How can a binder grip a surface where flexible, charged lysines mingle with oily leucines, beside a loop that offers backbone hydrogen bonds? This site on MJ0754, an uncharacterized protein from Methanocaldococcus jannaschii, poses that problem to a nanobody.

Target sequence: MLEYISSLPKQPISEEEKEGLIEMREEEKLARDVYLTLYNKWKLQIFKNIAESEQTHMDAVKYLLEKYNIPDPVKNDSIGVFSNPKFEELYKKLVEKGDKSEVDALKVGATIEDLDIADLEKWINKTDNEDIKFVYENLMKGSRNHMRAFVRMLNNYGSNYTPQYISKEEYEEIISSSTERGMNR

Starting nanobody: QVQLQESGGGLVQPGGSLRLSCAASGFTFSIYYLGWVRQAPGEGREWVSAINGGGGITYYADSVKGRFTIARDNVKNTLYLLMDSLKSDDTAVYYCARALLYGDDPLDDIDYWGQGTQVTVSS

Predicted starting complex, target first:
């Protein structure tokens, strides 16, 4: 992934595109941090596996921040530490909810992937840069796969998930399709 | 610092309409489900309606479907309930409520309530 991203052109970047990279850097950290916290509580392997994926997503966004010479908002990589107050609030509330039961923890996972997909769609529509689009598209593919995994596990617990941020139509399309594989190069 | 302040209640005749508002502050409004819960005298609390963070998915109790409309304005941090074709059975205190996510038991998922606004439907 990073080797391919480095081969793409470095195009002019707007302040809005910078805002998107900064937000997504911490949003991927939110996912990693919540999943690590819930793994420590419940020991469900899904949380550990997806947290490792979120670290890869964080690294891809960090590479773009460096490529475009944008200061990294992650000054302290510790779990639960954020520069943007929105993600600090989300972290606290999501871990509080996920501490109640394994079902609630899985719903928290689906909620984070829901938010991630919605935000990535927003930022993709605001950039023409090939490298940024490539990274966001791959992150969104990963988040759709994570959503499928959380929802399947919820179904095994006799529960379900209702989308919070993405449309009902988009949610139903995601959960009715198979796991997405590979990336372009 | 979290605040949910309801307004717009009052006395109305059967068949009439009211518009409730809930002004929110002290939290990131757009990340929460918002909803309305009502409590009639001597009764338990009854879920009425909810709307997700994005505003695209709404929920209604069977008793109010087709008569009530929920909406939110994420710029003004305000939740609304338009109540049409009001009946005497709609008489209650109406509470604005928030939840980070609504699960299988919506009343248990609520983590903050407003103080309520009285709606009275009588001839």
């Amino acid at each position: 992934m990073l080797e391919y991203i480095s081969s793409l052109p470095k195009q002019p970047i707007s302040e809005e595109e910078k805002e998107g990279l900064i937000e997504m850097r911490e949003e991927e950290k939110l996912a990693r941090d919540v999943y690590l916290t819930l793994y420590n509580k419940w020991k469900l392997q899904i949380f550990k596996n997806i947290a490792e994926s979120e670290q890869t997503h964080m690294d891809a966004v960090k590479y773009l921040l460096e490529k475009y010479n944008i200061p990294d908002p992650v000054k302290n990589d510790s779990i639960g530490v954020f520069s943007n107050p929105k993600f600090e609030e989300l972290y606290k509330k999501l871990v509080e909810k996920g501490d109640k039961s394994e079902v609630d923890a899985l719903k928290v996972g689906a909620t984070i992937e829901d938010l991630d997909i919605a935000d990535l769609e927003k930022w993709i529509n605001k950039t023409d840069n090939e490298d940024i689009k490539f990274v966001y598209e791959n992150l969104m593919k990963g988040s759709r796969n994570h959503m499928r995994a959380f929802v399947r596990m919820l179904n095994n617990y006799g529960s379900n998930y209702t989308p919070q941020y993405i449309s009902k139509e988009e949610y139903e399309e995601i959960i009715s399709s198979s796991t997405e594989r590979g990336m372009n190069r | 610092q979290v605040q949910l302040q309801e307004s717009g209640g009052g006395l109305v005749q059967p068949g009439g309409s009211l518009r409730l508002s809930c002004a929110a502050s002290g939290f990131t409004f757009s990340i929460y489900y918002l909803g309305w819960v009502r409590q009639a005298p001597g009764e338990g609390r009854e879920w009425v309606s909810a709307i997700n963070g994005g505003g695209g998915i709404t929920y209604y109790a069977d008793s109010v479907k087709g008569r009530f409309t929920i909406a939110r304005d994420n710029v003004k941090n305000t939740l609304y309930l338009l109540m049409d074709s009001l009946k005497s059975d709609d008489t209650a205190v109406y509470y604005c409520a928030r939840a980070l996510l609504y699960g299988d038991d919506p009343l248990d998922d609520i983590d903050y309530w407003g103080q309520g606004t009285q709606v009275t439907v009588s001839s």

Numbering runs sequentially along each chain, without an antibody scheme. The nanobody's CDR1 and CDR3 loops meet the target's helical stretch from Lys86 to Lys97, and together with CDR2 they also reach the target loop around Gln164. All structures and changes in binding described here are computed, and none has been checked by experiment.

## Trial 1: Asp111→Gln

The binder's Asp111 forms a salt bridge with target Lys93. Can neutral glutamine stand in? Predicted affinity decreases sharply, and the swap is dropped. The model finds no reliable placement for the binder, which suggests that the charge matters, perhaps also to offset the binder's nearby Arg98.

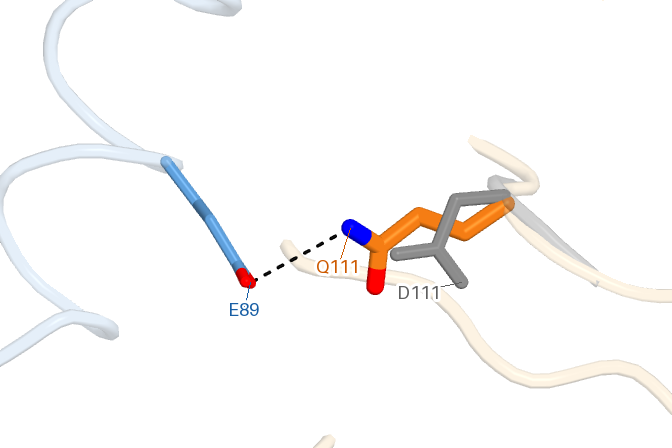
Asp111→Gln near target Glu89, with the old binder overlaid on the new pose, the old side chain gray, the new one orange and target residues blue. Throughout, dashed lines are the polar contacts of just the one model drawn; the text follows the consensus of the predictions, so the two can differ.

## Trial 2: Ile31→Thr

In CDR1, Ile31 rests against target Leu90 while its backbone hydrogen-bonds to Gln164 and Tyr165. What does a smaller, polar threonine do? It is predicted to be tolerated, without gain, and is not kept. Threonine preserves those contacts, which may explain the tolerance, although a few others lapse.

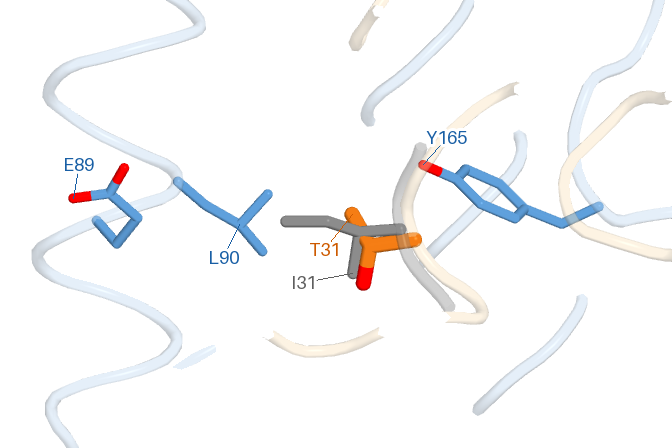
Ile31→Thr with target Glu89, Leu90 and Tyr165.

## Trial 3: Gly103→Gln

Gly103 in CDR3 only grazes target Lys107. Does adding a side chain matter? Predicted affinity hardly moves, so glycine stays. Glutamine lies against Lys107 and hydrogen-bonds to the backbone of target Thr162, but contacts with the target loop are both gained and lost elsewhere, possibly canceling out.

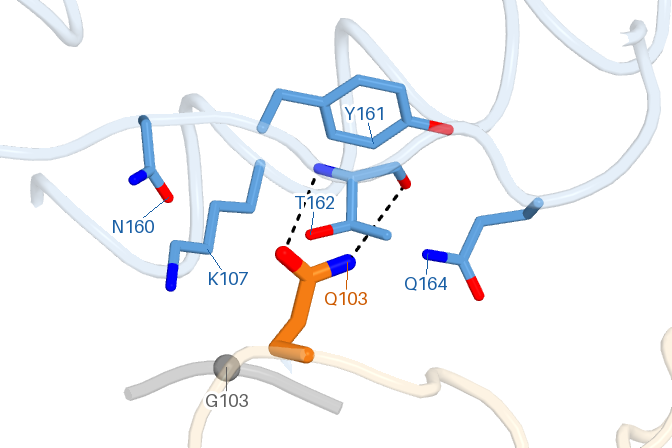
Gly103→Gln with target Lys107, Thr162 and Gln164.

## Trial 4: Asp104→Gln

The binder's Asp104 pairs with target Lys107. What happens without its charge? Computed binding is about the same, and the swap is set aside. Glutamine finds no lasting partner, but the backbone of binder Tyr102 gains a hydrogen bond to Lys107, which may compensate.

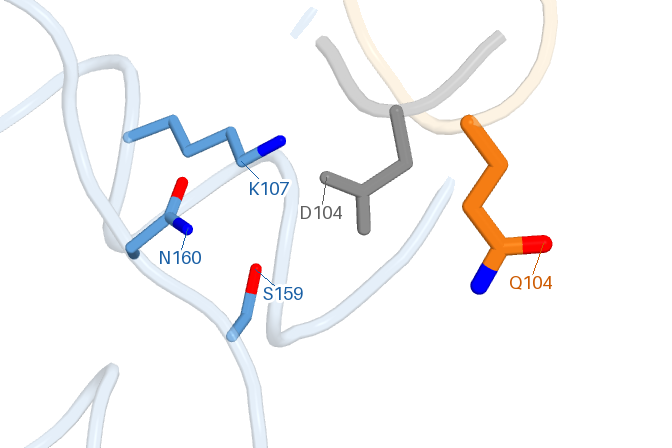
Asp104→Gln with target Lys107, Ser159 and Asn160.

## Trial 5: Ile57→Trp

Ile57 in CDR2 leans on target Pro163 and Lys168. How does a bulky tryptophan fare? It is expected to help slightly and is carried forward. Trp57 keeps both contacts, adds Thr162 and hydrogen-bonds to the Pro163 backbone. A broad ring with a hydrogen-bond donor plausibly suits this loop.

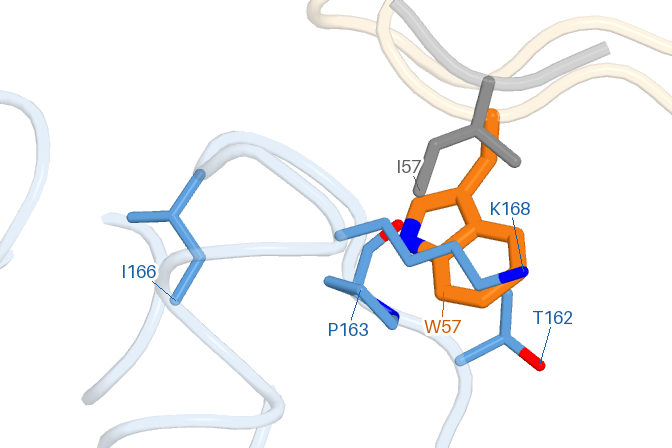
Ile57→Trp with target Thr162, Pro163, Ile166 and Lys168.

## Trial 6: Tyr33→Leu

Tyr33 in CDR1 presses against target Gln164. What if leucine replaces the ring? Predicted affinity increases greatly, making this the best design so far. Leu33 only brushes Gln164, while binder Ile31 gains contact with target Lys86. Relief of crowding is possible, but the contacts do not explain so large a gain.

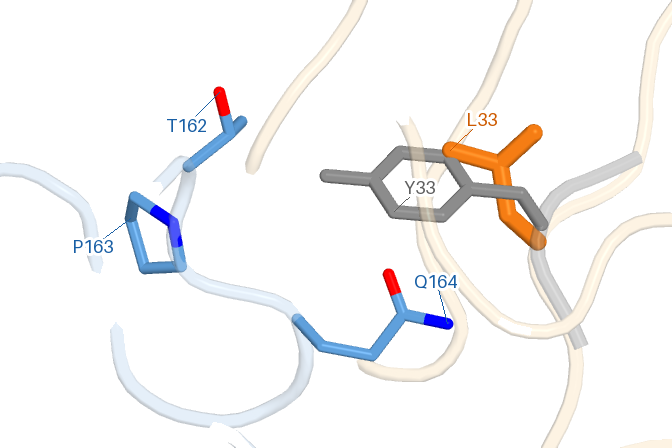
Tyr33→Leu with target Thr162, Pro163 and Gln164.

## Trial 7: Asp109→Trp

Asp109 in CDR3 makes a salt bridge to target Lys97. Can an aromatic ring serve instead? The swap is predicted to be very damaging and is discarded. No dependable bound structure emerges, so the cause could be the added bulk, the missing charge or both.

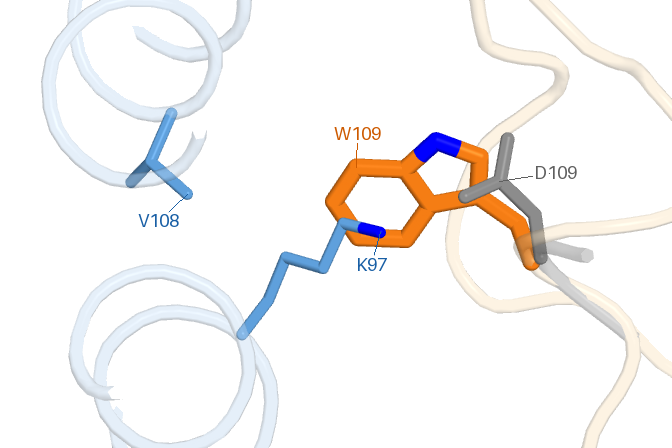
Asp109→Trp near target Lys97 and Val108, with the old binder overlaid on the new pose.

## Trial 8: Leu33→Trp and Tyr102→Phe

Binder Leu33 and Tyr102 lightly touch target Gln164 and Thr162, respectively. What comes of enlarging the first and removing the hydroxyl from the second? The pair is computed to be strongly unfavorable, and neither swap is kept.

Trp33 lies against Gln164 and hydrogen-bonds to it, and the Phe102 backbone bonds to it too. However, binder Asn52 and Gly53 each lose a bond to the target loop's backbone. That disturbance may outweigh the gains, though neither swap can be blamed alone.

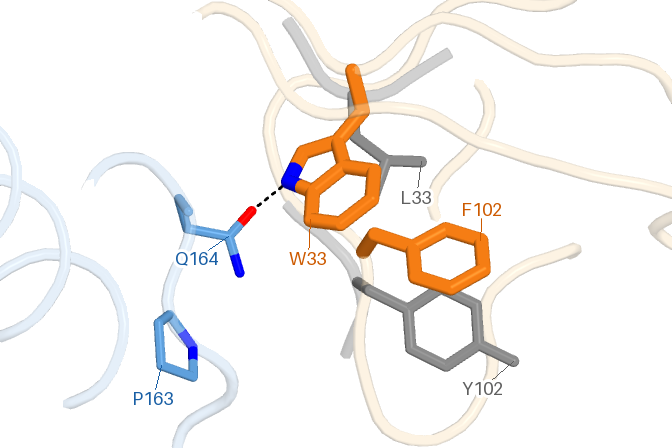
Leu33→Trp and Tyr102→Phe with target Pro163 and Gln164.

## Trial 9: Leu33→Phe and Trp57→Lys

In the best design so far, Leu33 skims target Gln164 and Trp57 rests on Thr162. Do a phenyl ring and a lysine suit these places? Together they are expected to hurt greatly and are dropped.

Both new side chains contact Gln164, and Lys57 also reaches Tyr165 and the Ile166 backbone. Binder Ile31 and Asn52 each lose a hydrogen bond to the loop, so the new contacts may come at their neighbors' expense.

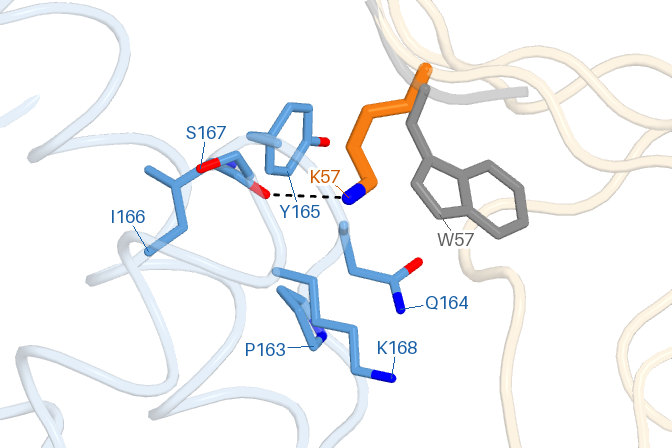
Trp57→Lys along target Pro163 to Lys168, with the old binder overlaid on the new pose.

## Trial 10: Leu33→Trp, Trp57→Ile, Leu100→Phe and Asp109→Glu

Binder Leu33 and Trp57 sit as before. Leu100 touches target Lys93 and Leu94 and bonds through its backbone to Gln164, while Asp109 pairs with Lys97. What if all four change? The combination is predicted to be slightly advantageous, and all four are carried forward.

Phe100 loses the backbone bond but extends across target Leu90 as well. Trp33 hydrogen-bonds to Gln164, Ile57 meets Tyr165, and Glu109 has no stable partner. Fuller coverage of the helix's leucines may contribute, but no swap is isolated. Set beside trial 8, this suggests that Trp33 must be judged with its companions.

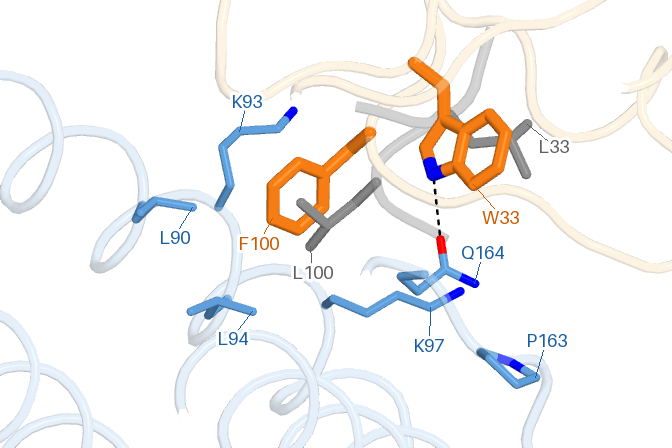
Leu100→Phe and Leu33→Trp with target Leu90, Lys93, Leu94 and Gln164.

## Trial 11: Ile57→Lys and Leu101→Gly

Binder Ile57 contacts target Tyr165, and Leu101 contacts Lys97 and Gln164. What follows from adding a charge and removing a side chain? Predicted affinity is essentially unchanged, and the pair is not adopted.

Lys57 lies along Gln164 and Tyr165 and bonds to the Ile166 backbone. Gly101 makes little contact, but binder Phe100 and Tyr102 now meet Lys97, perhaps covering for the leucine.

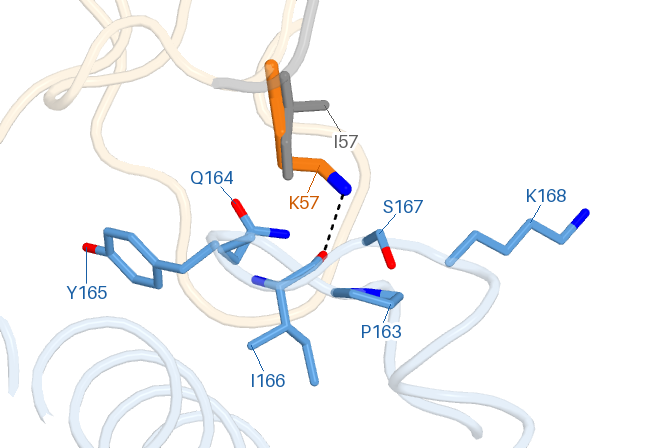
Ile57→Lys with target Gln164, Tyr165 and Ile166.

## Trial 12: Gly56→Ser and Tyr102→Phe

Binder Gly56 has no persistent target contact, and the Tyr102 backbone bonds to target Gln164. Does it matter if one gains a hydroxyl and the other loses one? The pair is computed to be slightly favorable and joins the best design so far. Ser56 just reaches target Tyr165 and Phe102 retains the backbone bond, leaving the gain largely unexplained.

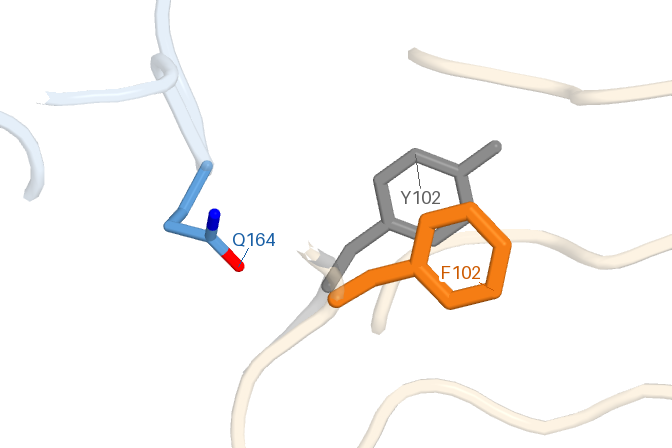
Tyr102→Phe with target Gln164.

## Trial 13: Phe102→Met

Binder Phe102 holds target Gln164 through its backbone. Is the ring needed? Methionine is predicted to be tolerated but no better, so phenylalanine stays. The bond survives, probably because it needs no particular side chain, although binder Leu101 loses touch with target Lys97.

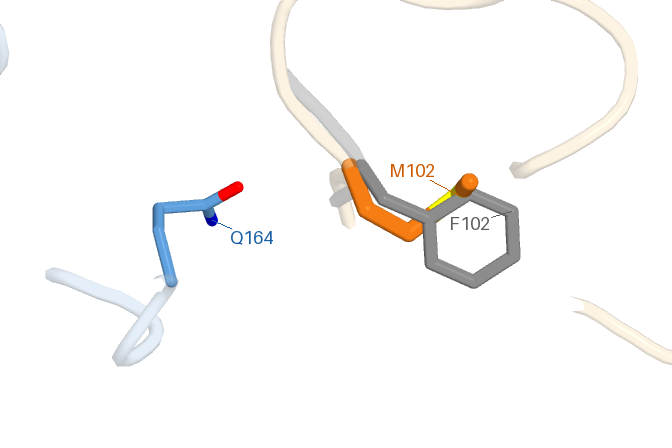
Phe102→Met with target Gln164.

## Trial 14: Ile57→Phe

Binder Ile57 now nestles against target Gln164 and Tyr165. How does phenylalanine compare? Predicted affinity decreases steeply, and isoleucine remains. Phe57 gives up that packing and merely grazes Ile166 and Lys168. Unlike tryptophan and lysine, its side chain cannot donate a hydrogen bond, which may matter, though those were tried in different surroundings.

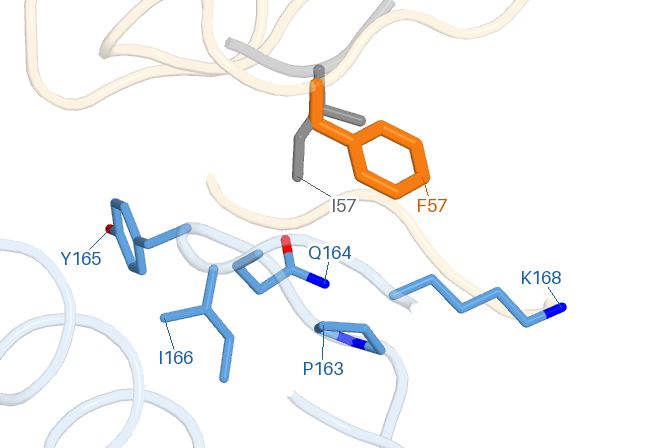
Ile57→Phe with target Gln164, Tyr165, Ile166 and Lys168.

## Trial 15: Ile31→Phe, Asn52→Met, Leu101→Ser and Asp104→Tyr

Binder Ile31 lies against target Lys86, Glu89 and Leu90, and Asn52 bonds to the Gln164 backbone. Binder Leu101 contacts target Lys97 and Gln164, while Asp104 brushes Asn160 and Thr162. What does replacing all four do? The set is expected to hurt severely and is discarded. The binder cannot be placed with confidence. Disrupting packing and a hydrogen bond together may be responsible, but the effects cannot be separated.

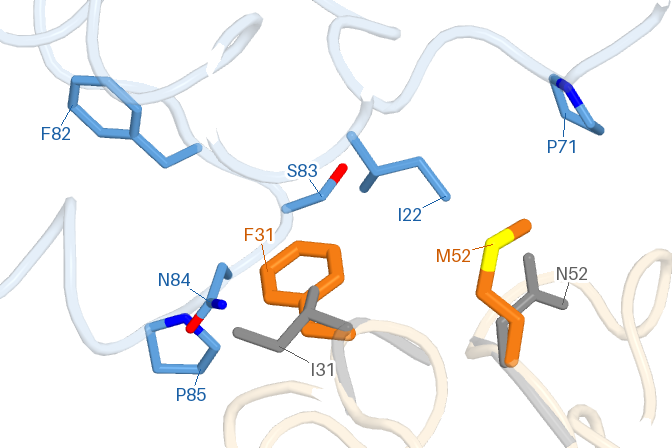
Ile31→Phe and Asn52→Met near target Ile22, Pro71 and Phe82 to Pro85, with the old binder overlaid on the new pose.

## What the predictions favor

The best design overall comes from trial 12: QVQLQESGGGLVQPGGSLRLSCAASGFTFSIYWLGWVRQAPGEGREWVSAINGGGSITYYADSVKGRFTIARDNVKNTLYLLMDSLKSDDTAVYYCARAFLFGDDPLDEIDYWGQGTQVTVSS

It differs from the start by Tyr33→Trp, Gly56→Ser, Leu100→Phe, Tyr102→Phe and Asp109→Glu. Its predicted binding is far better, and its interface is modelled with confidence.

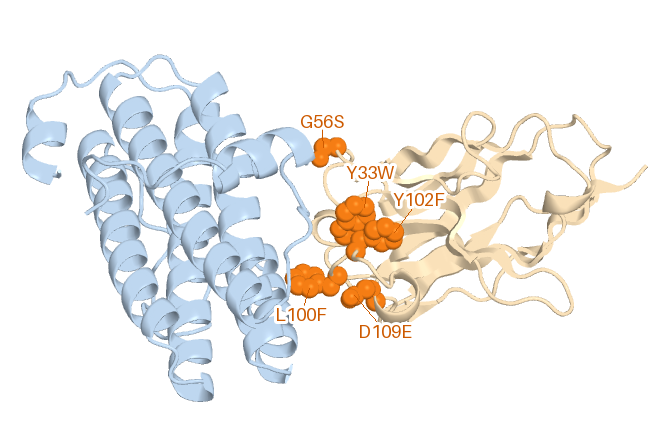
The final complex, with the target pale blue, the binder pale orange and side chains that differ from the start as orange spheres.

Along the target helix, the predictions favor an acid at binder position 111 facing Lys93, with hydrophobic side chains at 31, 100 and 101 covering the leucines and lysine stems. Binder Thr28 and Tyr32 add hydrogen bonds to target Glu89. The salt bridges from binder positions 104 and 109 appear dispensable.

At the target loop, Gln164 is the hub, hydrogen-bonded by binder Trp33, Asn52 and the backbone at 102, where phenylalanine or methionine serves. Leucine at 33 gives the largest predicted gain from a single swap, whereas designs with tryptophan there vary with the accompanying swaps. Position 57 accepts isoleucine or, in some settings, tryptophan or lysine bonded to the loop's backbone.

The predictions argue against neutralizing binder Asp111, placing tryptophan at 109 or phenylalanine at 57, and replacing several established contacts at 31, 52 and 101 together.